The binder in this example, a nanobody, covers two helical stretches and the loops that follow them on PTS sugar transporter subunit IIB from Naasia (the sequence may be a single domain of that protein). All structures and binding effects described here are predicted, not measured.

Target: MARVLIVCVAGVSGTFLARRIRALDAELQPVVVPLDSVPEEAAHCDAVLVAPQLAERLDSVRILVGEAPVGLLPPTAFGADGASAAVAQARELLAAASYRGTPIPETKE

Starting nanobody: QVQLQESGGGLVQAGGSLRLSCAASGSISSDNGMGWYRQAPGKQREFVAISAPFIDKVAGSVKGRFTISRDNAKNTVYLQMNSLEPEDTAVYYCNVKRSGRSYWGQGTQVTVSA

Residues are numbered sequentially along each chain, not by an antibody scheme. At the outset, the binder's framework meets target P39, E40, H44 and P105, its CDR2 lies against D36, P39, S60 and L64, and its CDR3 runs past L64, G66 and E67. Replacements are always in the binder, and each mutant is built from and compared with the best design so far, called the working design.

We begin with K to R at position 57 and G to N at position 100. K57 in CDR2 grazes target D36, while G100 in CDR3 forms a backbone-to-backbone hydrogen bond with target G66. The change seems to hurt predicted binding. R57 hydrogen-bonds to the D36 backbone and packs on D36 and P39, but N100 loses the bond to G66. Glycine may allow a backbone shape that asparagine adopts less easily.

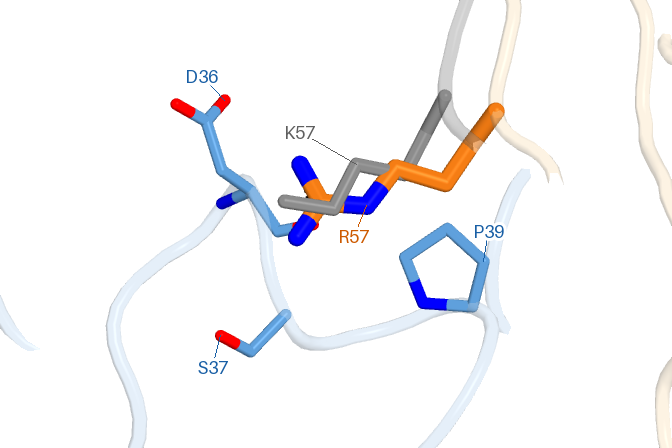
K to R at position 57 beside target D36, S37 and P39, with the old side chain gray, the new one orange and target residues blue. Dashes in these pictures mark polar contacts in a single prediction; some don't hold up in repeat predictions, and the text doesn't count them.

Consider R to S at position 98 with R to T at position 101. In CDR3, R98 brushes target R62, I63 and G66, and R101 brushes G66 and E67. With these replacements, the complex is expected to form less readily. Neither new residue keeps a steady contact, the binder shifts, and its Q44 leaves target H44. Light contacts may still help to position a loop.

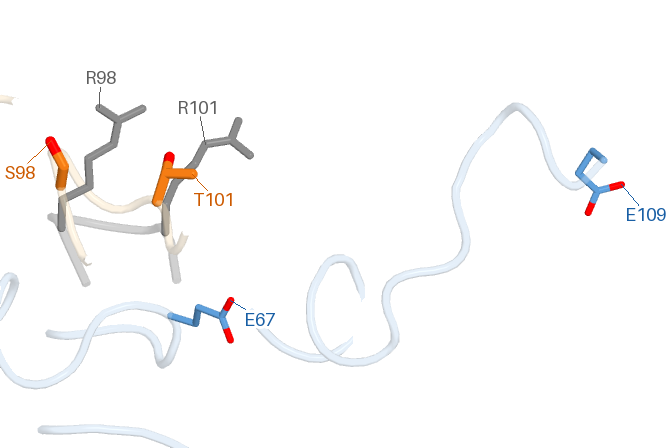
R to T at position 101 and R to S at position 98, with target E67 and E109.

Another mutant combines G to V at position 33, in CDR1, with S to H at position 99. Both old residues lightly touch target I63, and S99 also skims R62 and G66. In the model, this binder falls far short of the working design. No reliable binding arrangement emerges. Either larger side chain could crowd the approach to I63.

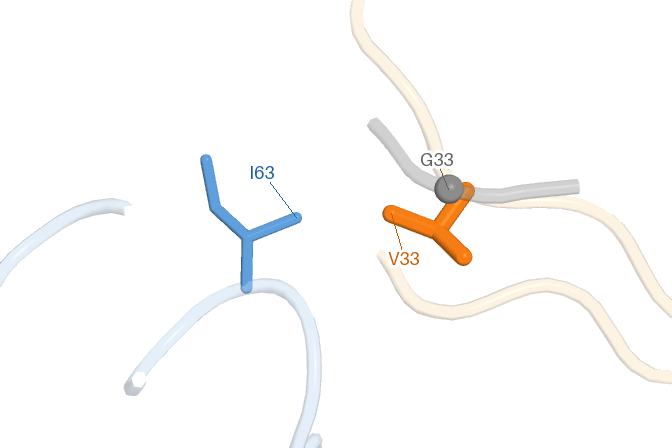
G to V at position 33, with target I63.

Next come K to W at position 97 and R to N at position 101. K97 rests on target L64 and G66, while R101 only skims G66 and E67. Predicted binding deteriorates sharply, and the binder cannot be placed with confidence. A rigid indole may fit poorly where the flexible lysine lies, though position 101 could contribute.

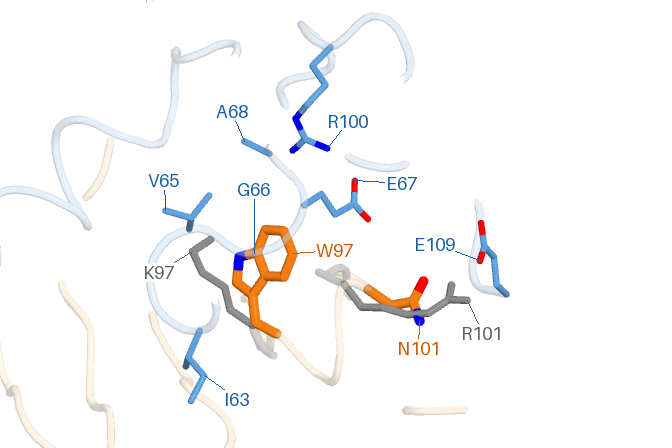
K to W at position 97 and R to N at position 101, laid onto the earlier design's pose near target I63, V65, G66 and E67.

Now take F to Y at position 54, A to R at position 59 and G to H at position 100. F54 packs against target S60 and L64, A59 grazes E40, and G100 bonds to the G66 backbone. When these are applied, contact with the target should weaken greatly. The model finds no convincing complex. Losing glycine 100 is again a suspect, as is putting a hydroxyl near nonpolar L64.

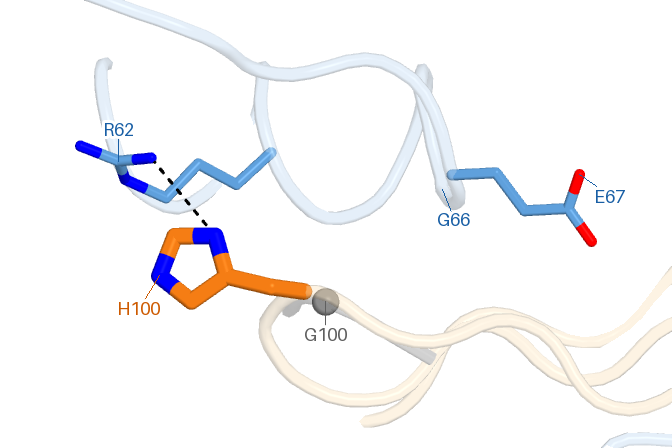
G to H at position 100, with target R62, G66 and E67.

The following mutant has I to L at position 55 and S to Q at position 102. I55 packs on target D36 and L64, and S102 lies against E67 with a backbone hydrogen bond. The computed effect on binding is positive, so this becomes the working design. Q102 keeps the serine's contacts, while L55 adds target P39. Elsewhere, binder F54 reaches I63, K57 forms a salt bridge with D36, and R101 bonds backbone-to-backbone with G66. Leucine branches farther from the backbone than isoleucine and may better span the two helices.

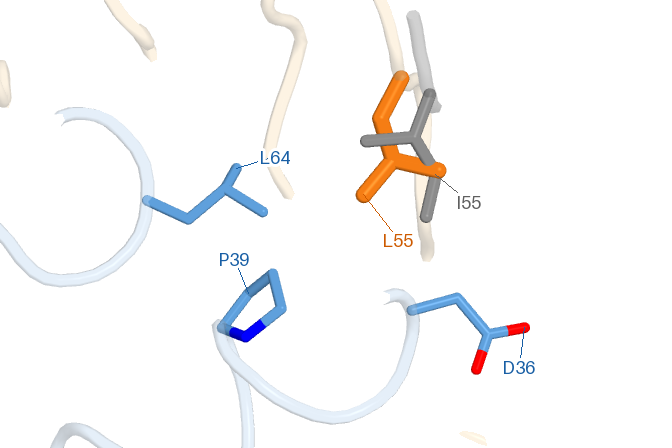
I to L at position 55, with target D36, P39 and L64.

On this background, try G to A at position 33 and R to A at position 101. G33 grazes target I63, and R101 has its backbone bond to G66. The change seems to help in the model, and both alanines are carried forward. A33 still grazes I63 and A101 keeps the bond, which needs no long side chain, although binder Q102 loses its hydrogen bond to E67. These contacts do not explain the gain.

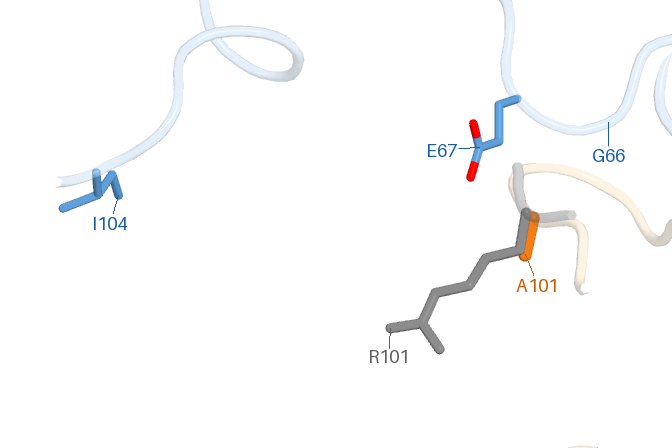
R to A at position 101, with target G66, E67 and I104.

Consider A to M at position 52 with K to S at position 97. A52 lightly touches target L64, and K97 now lies along L64, V65 and G66. If the binder takes both replacements, its complex is predicted to form far less readily. No dependable pose is found. Serine lacks the lysine's long hydrocarbon stem, and methionine may crowd L64.

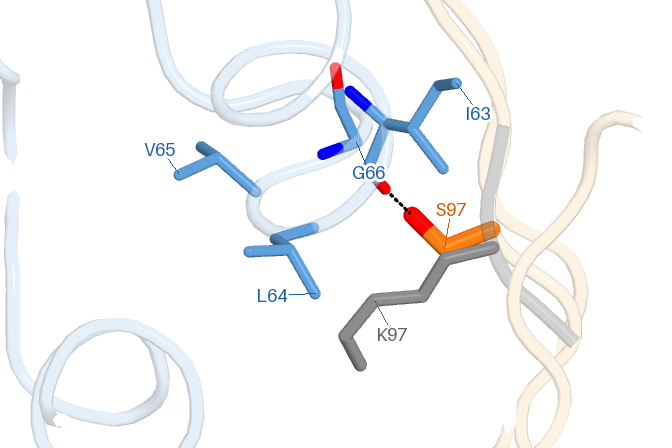
K to S at position 97, with target I63, L64, V65 and G66.

Another pair is F to N at position 54 and A to L at position 101. F54 covers target S60, I63 and L64, while A101 bonds to G66. The modelled binder greatly underperforms the working design. N54 merely brushes target R57, and L101 skims G66 and E67 without the hydrogen bond. Both losses plausibly matter, since a small polar amide is a poor substitute for a ring on a largely nonpolar patch.

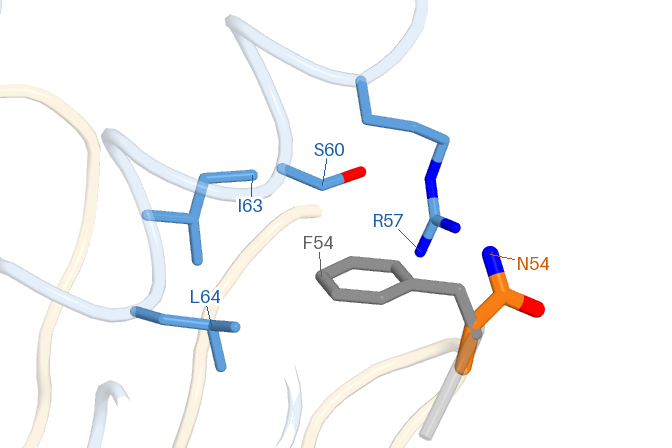
F to N at position 54, with target R57, S60, I63 and L64.

Next are D to L at position 31 and P to G at position 53. D31 in CDR1 grazes target I63, and P53 in CDR2 has no steady contact. Computed binding deteriorates against the working design. Neither new residue engages the target, and binder K97 loses V65. The cause may be indirect, such as a looser CDR2 once glycine replaces proline.

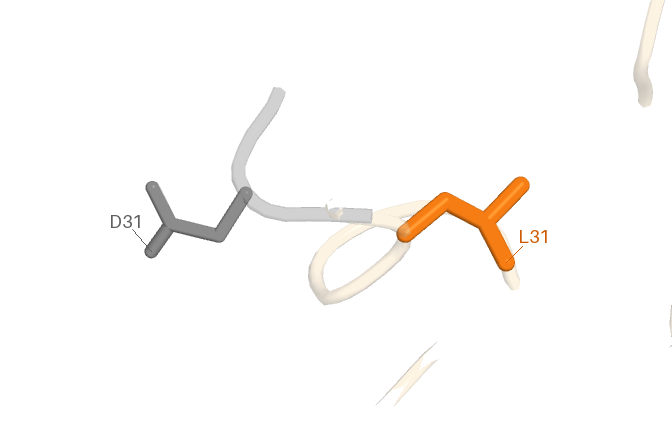
D to L at position 31, with the old binder laid onto the new pose and no target residue close enough to draw.

Now combine N to D at position 32, D to E at position 56 and S to P at position 99. Only S99 touches the target, lightly, at R62, I63 and G66. With these applied, contact is expected to strengthen, and all three enter the working design. P99 packs on R62 and I63, while D32 and E56 stay clear. Binder K57 trades its packing and salt bridge at D36 for a salt bridge with E40. Proline may stiffen CDR3 while offering a compact nonpolar surface, but its share of the gain is not isolated.

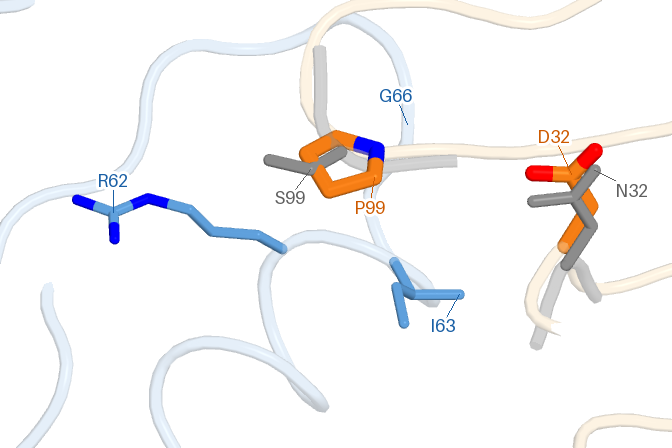
S to P at position 99 and N to D at position 32, with target R62, I63 and G66.

Take I to T at position 50 with F to W at position 54. I50 sits on target P39, and F54 on S60, I63 and L64. The predicted effect on binding is negative. T50 keeps P39, but W54 loses I63. Binder Y37 and K57 also lose hydrogen bonds to the backbones of P39 and D36, respectively, and the K57 salt bridge to E40 breaks. The larger ring may displace CDR2.

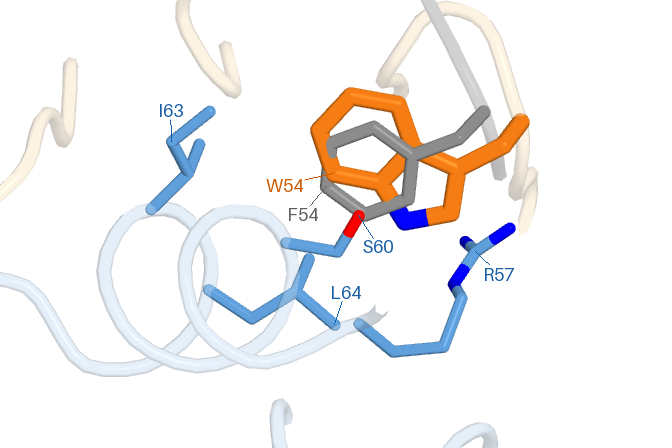
F to W at position 54, with target R57, S60, I63 and L64.

A further mutant carries K to T at position 97 and P to N at position 99. K97 packs along target L64, V65 and G66, and P99 on R62 and I63. The change seems to hurt modelled binding severely, leaving no trustworthy pose. Short polar side chains probably cannot replace the nonpolar surfaces that these residues lay on the helix end.

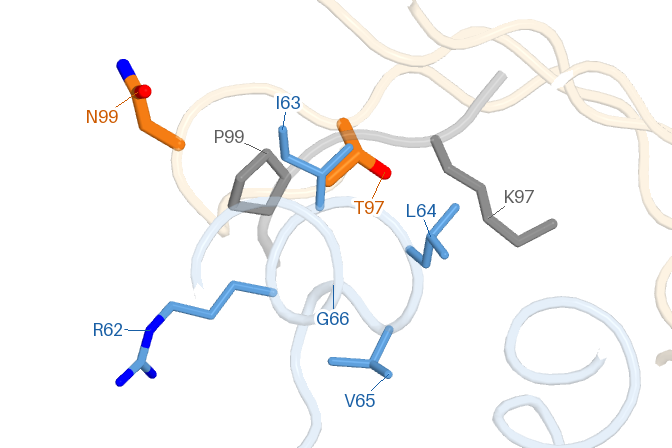
K to T at position 97 and P to N at position 99, with target R62 through G66.

Consider L to R at position 55, K to Y at position 57 and P to R at position 99. L55 packs on target D36, P39 and L64, K57 bonds to the D36 backbone and pairs with E40, and P99 rests on R62 and I63. This complex is expected to form much less readily. R55 and R99 make salt bridges with target D36 and D59, respectively, and Y57 takes over the leucine's packing partners. However, R99 lies against the like-charged R62, K57's polar bonds vanish, binder F54 loses I63 and K97 loses V65. The new ion pairs apparently cannot repay these costs.

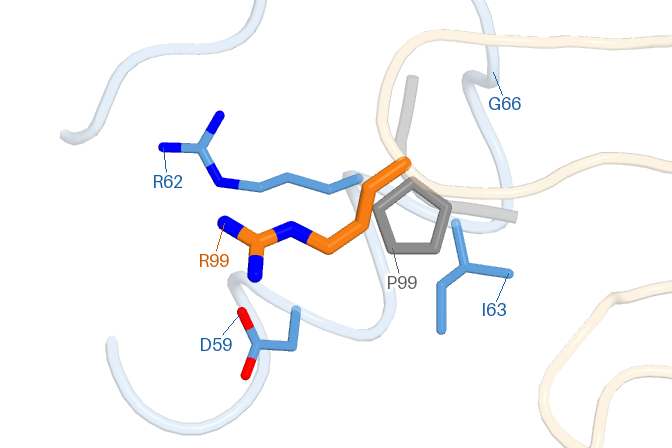
P to R at position 99, with target D59, R62, I63 and G66.

Now pair I to M at position 50 with F to W at position 54. Again, I50 touches target P39, and F54 touches S60, I63 and L64. The binder is predicted to underperform the working design. M50 keeps P39 and adds L64, yet W54 again misses I63, and the same Y37 and K57 bonds disappear. Identical losses with different residues at position 50 point toward the tryptophan, though it is never tested alone.

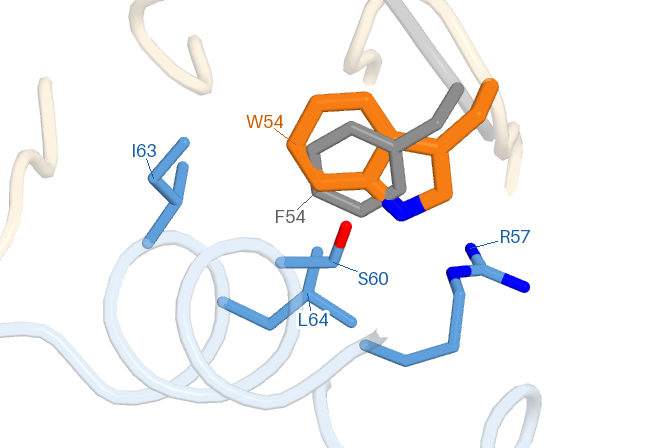
F to W at position 54, here accompanying methionine 50, with target R57, S60, I63 and L64.

Take A to I at position 33, F to L at position 54 and P to F at position 99. A33 grazes target I63, F54 covers S60, I63 and L64, and P99 packs on R62 and I63. Predicted binding deteriorates steeply, with no credible placement of the binder. All three new residues are hydrophobic, which suggests that shape matters around I63 as well as nonpolar character.

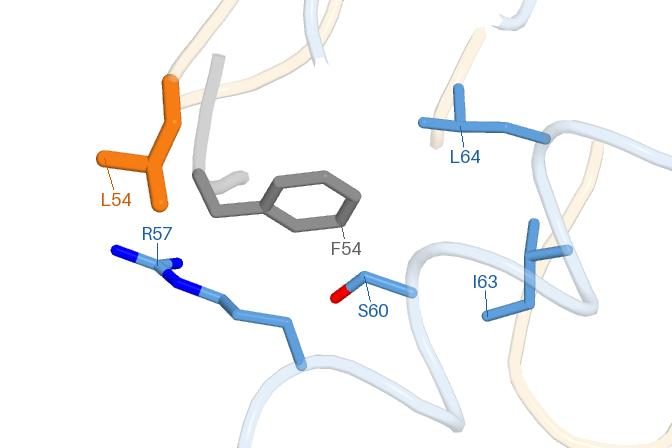
F to L at position 54, with target R57, S60, I63 and L64.

The best design overall is therefore the working design with D32, A33, L55, E56, P99, A101 and Q102. It is predicted to bind far better than the starting nanobody, with a confidently modelled interface.

Final nanobody: QVQLQESGGGLVQAGGSLRLSCAASGSISSDDAMGWYRQAPGKQREFVAISAPFLEKVAGSVKGRFTISRDNAKNTVYLQMNSLEPEDTAVYYCNVKRPGAQYWGQGTQVTVSA

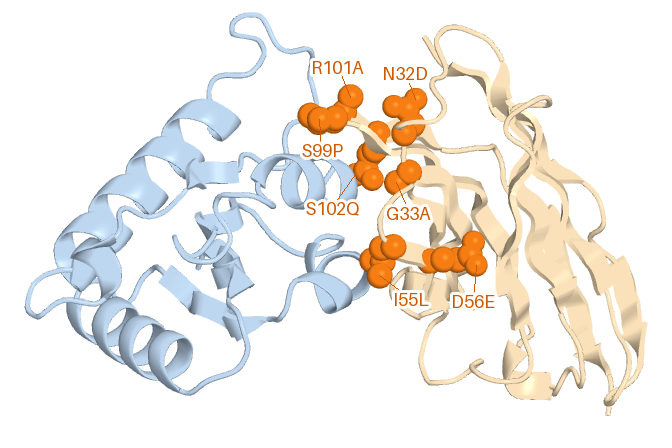
The whole final complex, with the target pale blue, the binder pale orange and side chains that differ from the start as orange spheres.

On this target, the predictions favor close-fitting nonpolar cover for P39, I63 and L64, supplied by binder F47, I50, F54, L55, P99 and the stem of K97. Around that core they favor polar anchors: K57 reaching target D36 and E40, framework Y37 and R45 bonding to P39 and H44, and small residues at positions 100 and 101 whose backbones meet G66, with Q102 resting on E67. They disfavor mutants that replace F54, K97 or G100, put branched side chains at position 33, or bring bulk or positive charge to position 99 beside target R62. Because replacements always come in groups, these preferences are inferences, firmest where the same pattern recurs.